# Nanobody substitutions against a Vulcanisaeta DUF1292 protein

The target is a DUF1292 domain-containing protein from Vulcanisaeta. Its site combines a helical stretch of acidic and hydrophobic residues with neighbouring strands and loops.

Target sequence: MRIINYDKLMNFIRSNPQYEFRETEGTVELLFHAPSEEEAAGTEDVNDEAGPMIIVLFTKRGDELVPREAWIERGGSRQRMSVDELDTWLEFVDMYT

Starting nanobody: ELQLVESGGGLVQAGGSLTVSCAASGRTSSIAFMAWSRQAPGKERELVAGILDGGITAYADTVKGRFTISRDNAKNTLYLQMNSLKPEDTAMYYCAATLGLEGFFRPSAYYWGQGTQVTVSG

Backbone model:
């Protein structure tokens, strides 16, 4: 499980408008559409083939965000994913300016 | 299916420069993320630089200001320009890619090349 600096995540989100976030007391929720192979290739808009929504819940500890829960949402169904699966994405975000 | 083939490695003196390349073939239009990782003997593989579709880049602190990642979409080729090379940069350099951004969140879905050796003497 990787911990991420709050300011680093916010700087990344501001550079990538496809990400939505909501912050409440001590909690940050991040939502984004993770394009599928077909969407990345620039094929036509096909709602039936759209990639999932990724939802990540963080708790705020000082200047750090600790991932607590993550889900994949497909067609209205939500499946829990391991927060450890976020590690490579969080590493890229941490490396981002 | 996606195939990645690295090239351009070699022996270079400290302070020198080198460009390594990664040619992608197959489902290249679906690539959403590409990266260079490296593995020195006795060490774990580490992410060096990455580039998202749309051109957003990130670099490990150990290479910032010295290395530049770039992607030529017309040639489906990823580059890593390495300047001011140090002996500590000696490693096998691997190209990595994911199809769609969803692949980012599934480590088993990463495609890897076989690597190109960079040796910095000095």
């Amino acid at each position: 499980m990787r911990i991420i600096n709050y300011d680093k995540l916010m700087n990344f989100i501001r550079s990538n408008p496809q990400y939505e976030f909501r912050e409440t007391e001590g909690t940050v929720e991040l939502l984004f559409h993770a394009p599928s192979e077909e969407e990345a290739a620039g094929t036509e808009d096909v709602n039936d083939e759209a990639g999932p929504m990724i939802i990540v819940l963080f708790t705020k500890r000082g200047d750090e965000l600790v991932p607590r829960e993550a889900w994949i949402e497909r067609g209205g169904s939500r499946q829990r994913m391991s927060v450890d699966e976020l590690d490579t994405w969080l590493e890229f975000v941490d490396m981002y300016t | 299916e996606l195939q990645l083939v690295e090239s351009g490695g070699g022996l270079v003196q400290a302070g020198g420069s080198l460009t390594v390349s990664c040619a992608a073939s197959g489902r290249t239009s679906s690539i959403a993320f590409m990266a260079w990782s490296r593995q020195a003997p006795g060490k774990e593989r580490e992410l060096v630089a990455g580039i998202l579709d749309g051109g957003i880049t990130a670099y490990a602190d150990t290479v910032k200001g010295r290395f530049t990642i770039s992607r030529d979409n017309a040639k489906n080729t990823l580059y890593l320009q390495m300047n001011s090379l140090k002996p500590e940069d000696t490693a096998m350099y691997y190209c990595a890619a994911t199809l769609g951004l969803e692949g980012f969140f599934r480590p088993s879905a990463y495609y890897w090349g076989q690597g190109t050796q960079v040796t910095v003497s000095g």

All structures and binding effects here are computed, and only experiments could confirm them. Residues are numbered sequentially along each chain, not by an antibody scheme. Each variant is built on and compared with the template, the best design so far.

## Leu101Gln

Problem: What happens when Leu101, in the binder's CDR3 loop, becomes glutamine?

Solution: Predicted binding is essentially unchanged, so the template keeps leucine. Both residues touch target Pro35, but glutamine trades target Ala34 for Phe32. Backbone hydrogen bonds to Pro35 disappear, perhaps offset by new packing elsewhere.

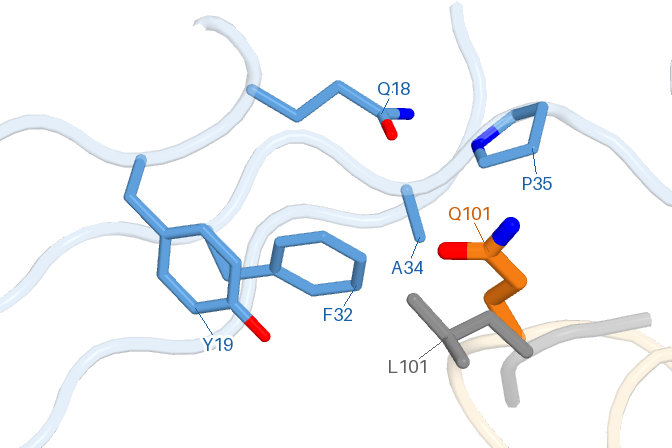
Leu101Gln, with the old side chain gray, the new one orange, and target residues including Phe32, Ala34 and Pro35 blue. Only one of the repeated predictions is pictured each time, with dashes for its possible hydrogen bonds; the text goes by what most predictions agree on, which may be fewer bonds.

## Glu102Ala

Problem: How does alanine compare with Glu102 in CDR3?

Solution: The variant is predicted to bind more weakly. Glutamate forms a salt bridge with target Arg74, rests on Pro52 and makes a backbone hydrogen bond to Pro35. The alanine variant cannot be placed reliably, so lost side-chain reach is only a plausible cause.

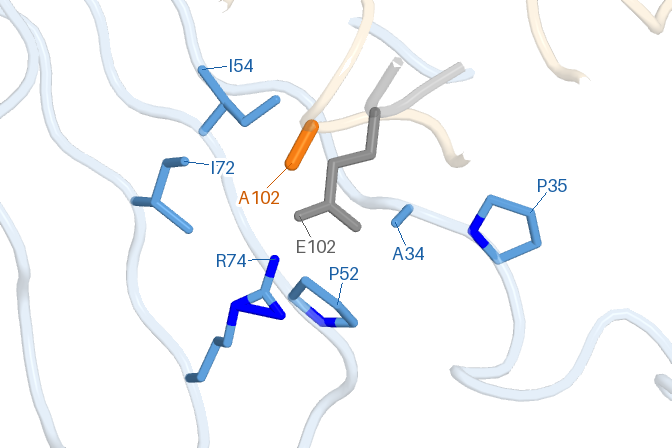
Glu102Ala beside target Pro35, Pro52 and Arg74.

## Gly50Asp

Problem: What does aspartate do in place of Gly50 in CDR2?

Solution: Predicted binding is greatly reduced. Glycine just grazes target Phe92 and Met95, and no dependable arrangement emerges for aspartate. Added bulk and charge probably suit this hydrophobic spot poorly.

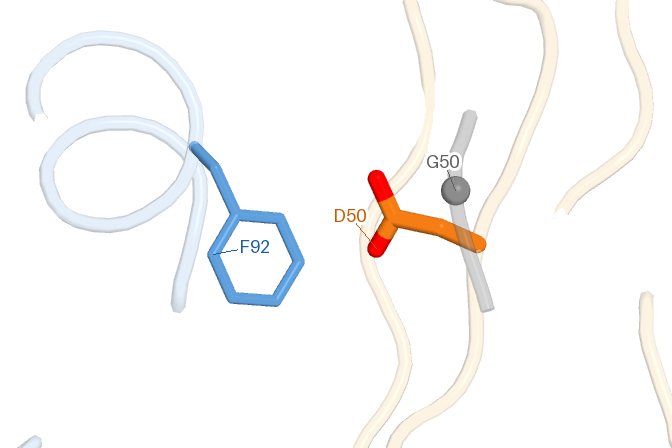
Gly50Asp beside target Phe92.

## Glu102Tyr

Problem: What if Glu102 becomes tyrosine?

Solution: Predicted binding is improved, and Tyr102 enters the template. The salt bridge to target Arg74 goes, but tyrosine keeps the Pro35 and Pro52 contacts and adds Ala34 and Ile72. Its ring may suit this nonpolar patch better than a charge does. Binder Arg106 also gains a salt bridge to target Glu85.

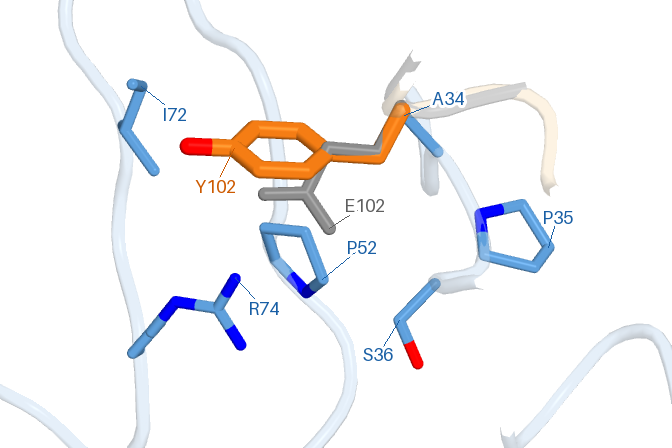
Glu102Tyr among target Ala34, Pro35, Pro52, Ile72 and Arg74.

## Gly50Ala

Problem: How does alanine fare in place of Gly50?

Solution: Predicted binding is reduced. Alanine presses on target Phe92, which glycine only brushes, while binder Ala58 loses target Tyr96 and binder Tyr102 loses target Pro52. Even a methyl group may push the surfaces apart.

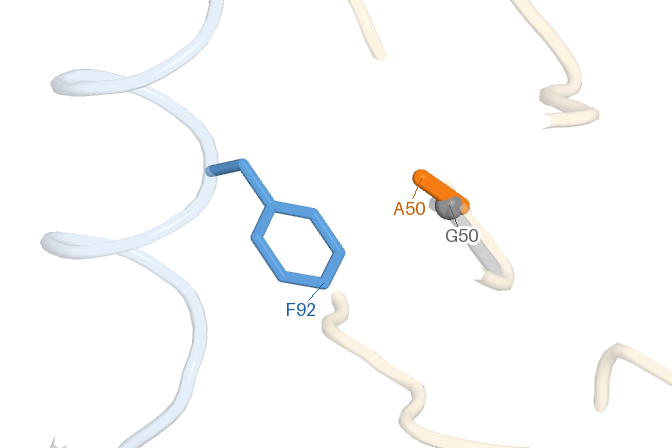
Gly50Ala next to target Phe92.

## Leu52Gln

Problem: What follows from replacing Leu52 in CDR2 with glutamine?

Solution: This variant is predicted to bind far more weakly. Glutamine retains leucine's contact with target Phe92 and adds a hydrogen bond to target Tyr19, so the contacts do not explain the loss. Burying a polar amide may cost more than that bond returns.

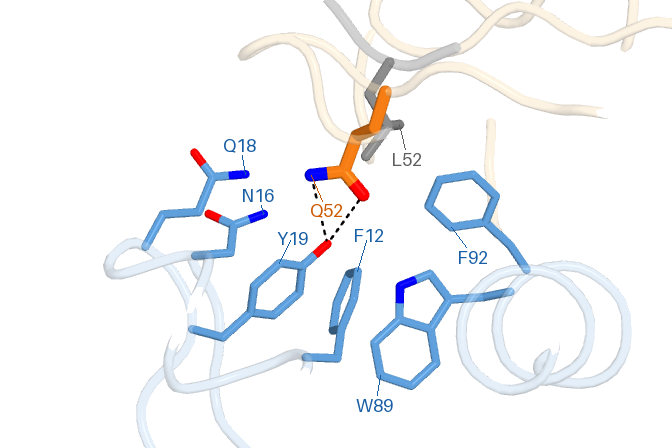
Leu52Gln near target Tyr19, Trp89 and Phe92.

## Tyr59Trp

Problem: What is the effect of tryptophan in place of Tyr59 in CDR2?

Solution: The substitution reduces predicted binding. Either ring only skims target Met95. Binder Tyr102 loses target Pro52, but no local cause is evident.

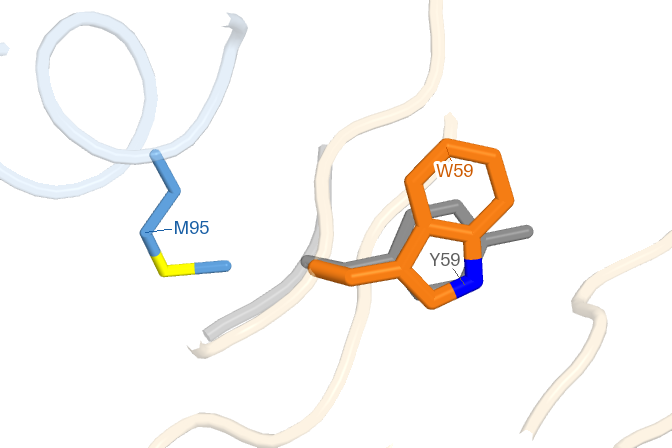
Tyr59Trp beside target Met95.

## Pro107Ser

Problem: How does serine compare with Pro107 in CDR3?

Solution: The variant is predicted to bind more tightly and becomes the template. Proline has no consistent partner, whereas serine hydrogen-bonds to the backbones and side chains of target Glu85 and Thr88. Its hydroxyl and backbone NH, both absent in proline, probably enable this network. Meanwhile, binder Leu101 loses target Ala34 and its backbone bond to Pro35.

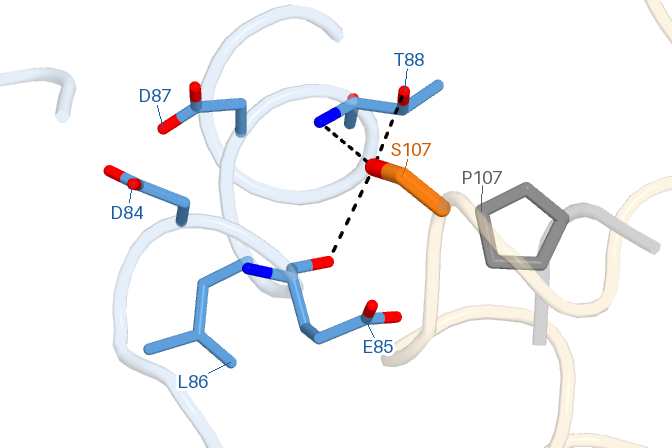
Pro107Ser alongside target Asp84 through Thr88.

## Phe105Val

Problem: What happens when Phe105 in CDR3 becomes valine?

Solution: Predicted binding is about the same, and phenylalanine stays. Valine gives up target Tyr19 and Leu86 but still reaches Phe32, Ile54 and Trp89. A smaller hydrophobic group apparently suffices in this pocket.

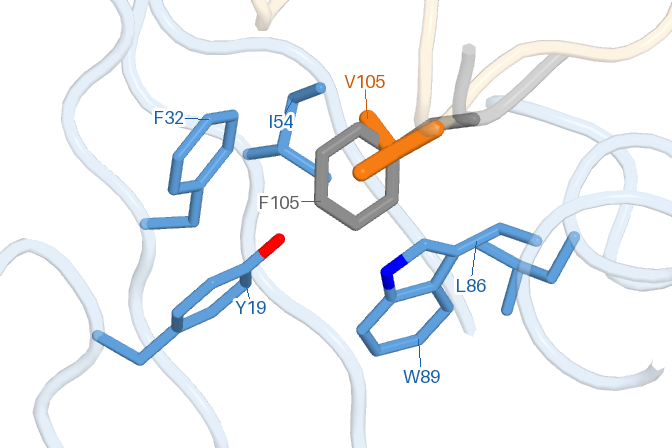
Phe105Val among target Tyr19, Phe32, Ile54, Leu86 and Trp89.

## Ala58Leu

Problem: What does leucine do in place of Ala58 in CDR2?

Solution: Predicted binding is sharply reduced. Alanine nestles against target Phe92, Met95 and Tyr96. Leucine loses Met95, and binder Ile56 loses target Tyr96, suggesting that the extra bulk disrupts a close fit.

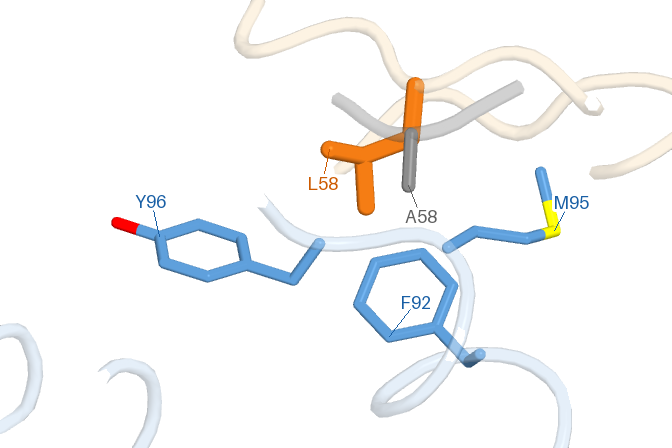
Ala58Leu beside target Phe92, Met95 and Tyr96.

## Gly50Leu

Problem: What if Gly50 becomes leucine?

Solution: The nanobody is predicted to bind much more weakly. Leucine turns glancing contacts with target Phe92 and Met95 into direct packing, but binder Ala58 loses Phe92. The side chain seems to act as a wedge.

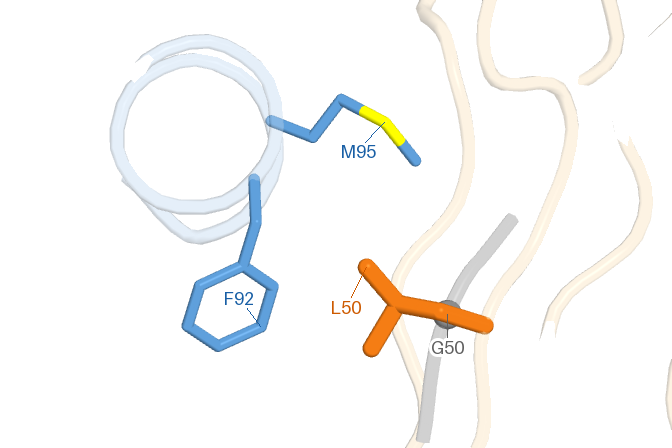
Gly50Leu near target Phe92 and Met95.

## Ala58Gly

Problem: How does glycine fare in place of Ala58?

Solution: Predicted binding is effectively unchanged, so alanine remains. Glycine loses target Tyr96 and only brushes Phe92 and Met95. Staying small may matter more here than the packing that alanine supplies.

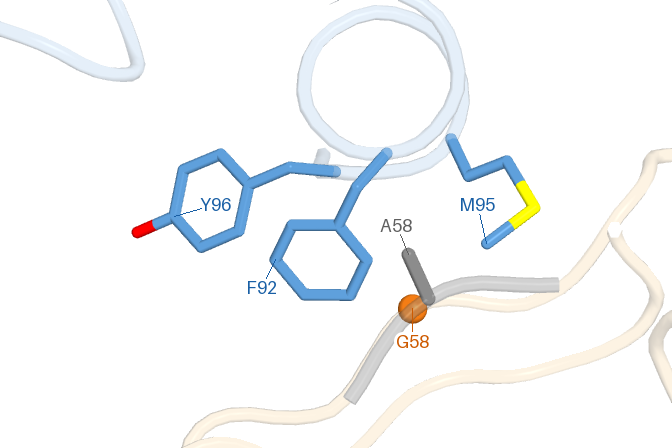
Ala58Gly beside target Phe92, Met95 and Tyr96.

## Leu101Gln with Tyr102 and Ser107

Problem: What does Leu101Gln do now that the template carries Tyr102 and Ser107?

Solution: This time predicted binding is improved, and Gln101 is carried forward. Leucine now touches only target Phe32, while glutamine reaches Pro35 too. The earlier, neutral swap cost backbone hydrogen bonds, but leucine has since lost its bond to Pro35, which may explain the difference.

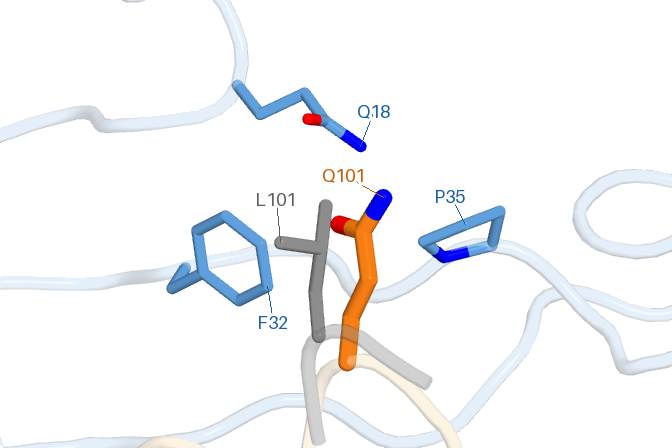
Leu101Gln near target Gln18, Phe32 and Pro35.

## Phe105Asn

Problem: What follows from replacing Phe105 with asparagine?

Solution: Predicted binding is greatly reduced. The binder shifts, and phenylalanine's pocket contacts give way to faint ones with target Glu85 and Trp89. Since valine is tolerated, polarity is a likelier cause than smaller size.

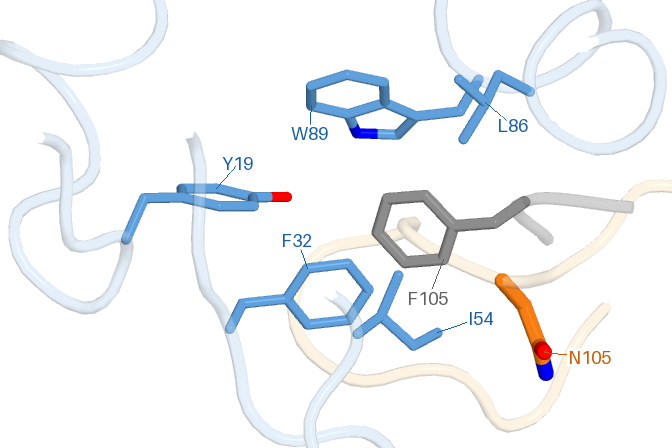
Phe105Asn with target Tyr19, Phe32, Ile54, Leu86 and Trp89.

## Tyr102Ser

Problem: How does serine compare with Tyr102?

Solution: The variant is predicted to bind far more weakly. Tyrosine lies against target Pro52 and Ile54, whereas serine merely grazes Gln18 and Phe32. The binder repositions, and its Phe104 and Phe105 lose some of their partners despite new contacts elsewhere. As with alanine, a short side chain seems unable to anchor this loop.

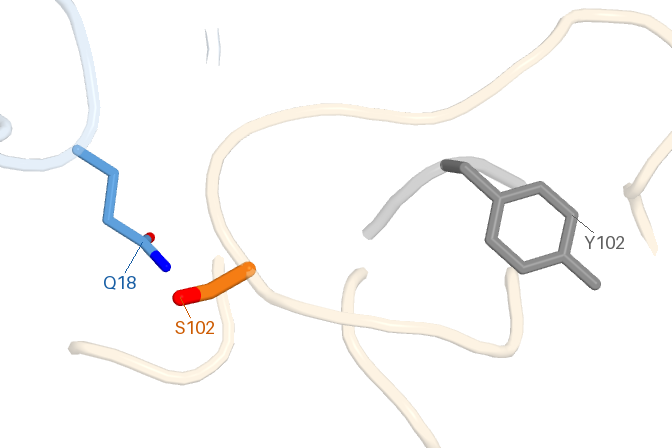
Tyr102Ser near target Gln18, with the old binder overlaid on the new arrangement.

## Gly50Tyr

Problem: What is the effect of tyrosine in place of Gly50?

Solution: Predicted binding is strongly reduced. Unlike glycine, tyrosine leans firmly on target Phe92 and Met95 and hydrogen-bonds to the Phe92 backbone. However, binder Leu52 and Ala58 both lose Phe92, again suggesting crowding.

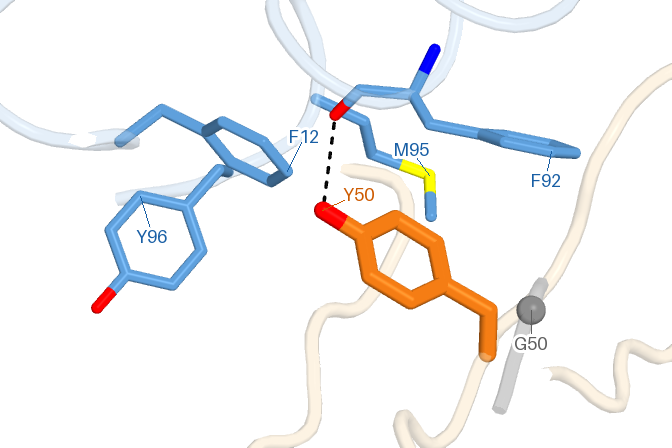
Gly50Tyr among target Phe12, Phe92, Met95 and Tyr96.

## Phe104Val

Problem: What happens when Phe104 in CDR3 becomes valine?

Solution: Predicted binding is roughly unchanged, and the template keeps phenylalanine. Valine holds target Trp89 but loses Phe92. Binder Tyr102 gains packing and a hydrogen bond with target Arg74, which may compensate.

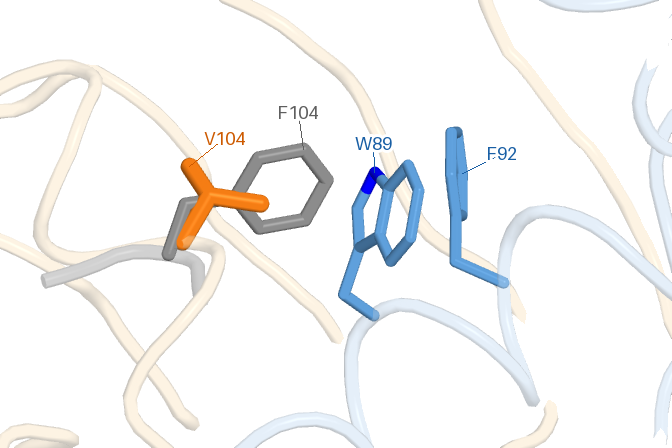
Phe104Val beside target Trp89 and Phe92.

## Phe105His

Problem: What does histidine do in place of Phe105?

Solution: This variant is predicted to bind much more weakly. Histidine leaves phenylalanine's pocket and finds no lasting partner. The binder moves, and its Ser107 loses a backbone bond to target Glu85. A ring appears insufficient when it is polar.

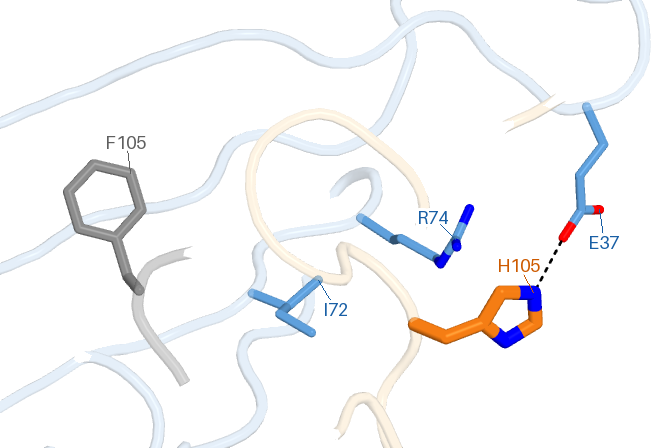
Phe105His with target Glu37, Ile72 and Arg74, the old binder overlaid on the new arrangement.

## The resulting design

The best design carries Leu101Gln, Glu102Tyr and Pro107Ser. It is predicted to bind far more tightly than the starting nanobody, with a confidently modelled interface.

Final sequence: ELQLVESGGGLVQAGGSLTVSCAASGRTSSIAFMAWSRQAPGKERELVAGILDGGITAYADTVKGRFTISRDNAKNTLYLQMNSLKPEDTAMYYCAATLGQYGFFRSSAYYWGQGTQVTVSG

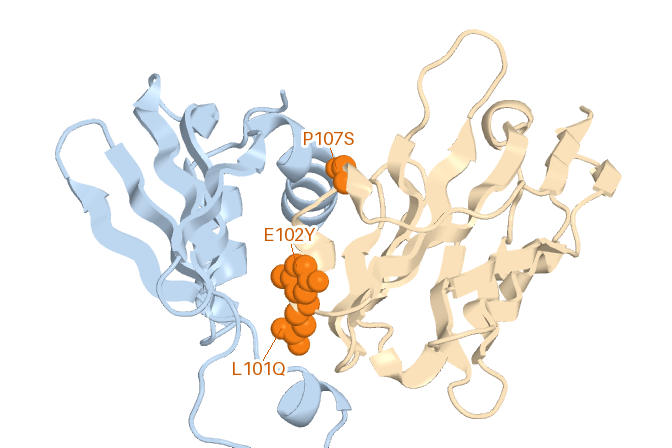
The whole final complex, with the target pale blue, the binder pale orange and the substituted side chains as orange spheres.

## What this target wants from a binder

In CDR3, the predictions favor a hydrophobic residue at position 105, phenylalanine or valine, against target Phe32, Ile54 and Trp89. They favor a large side chain at 102, with tyrosine covering target Pro52 and Ile54, and serine at 107 to hydrogen-bond with target Glu85 and Thr88. In that setting glutamine is preferred at binder position 101, while 104 accepts phenylalanine or valine.

Against target Phe92, Met95 and Tyr96, the predictions favor a close, nonpolar CDR2 surface: glycine at 50, leucine at 52, and alanine or glycine at 58. They argue against adding a side chain at 50, extra bulk at 58 or 59, short residues at 102, and polar ones at 52 or 105, even when the substitution creates contacts of its own.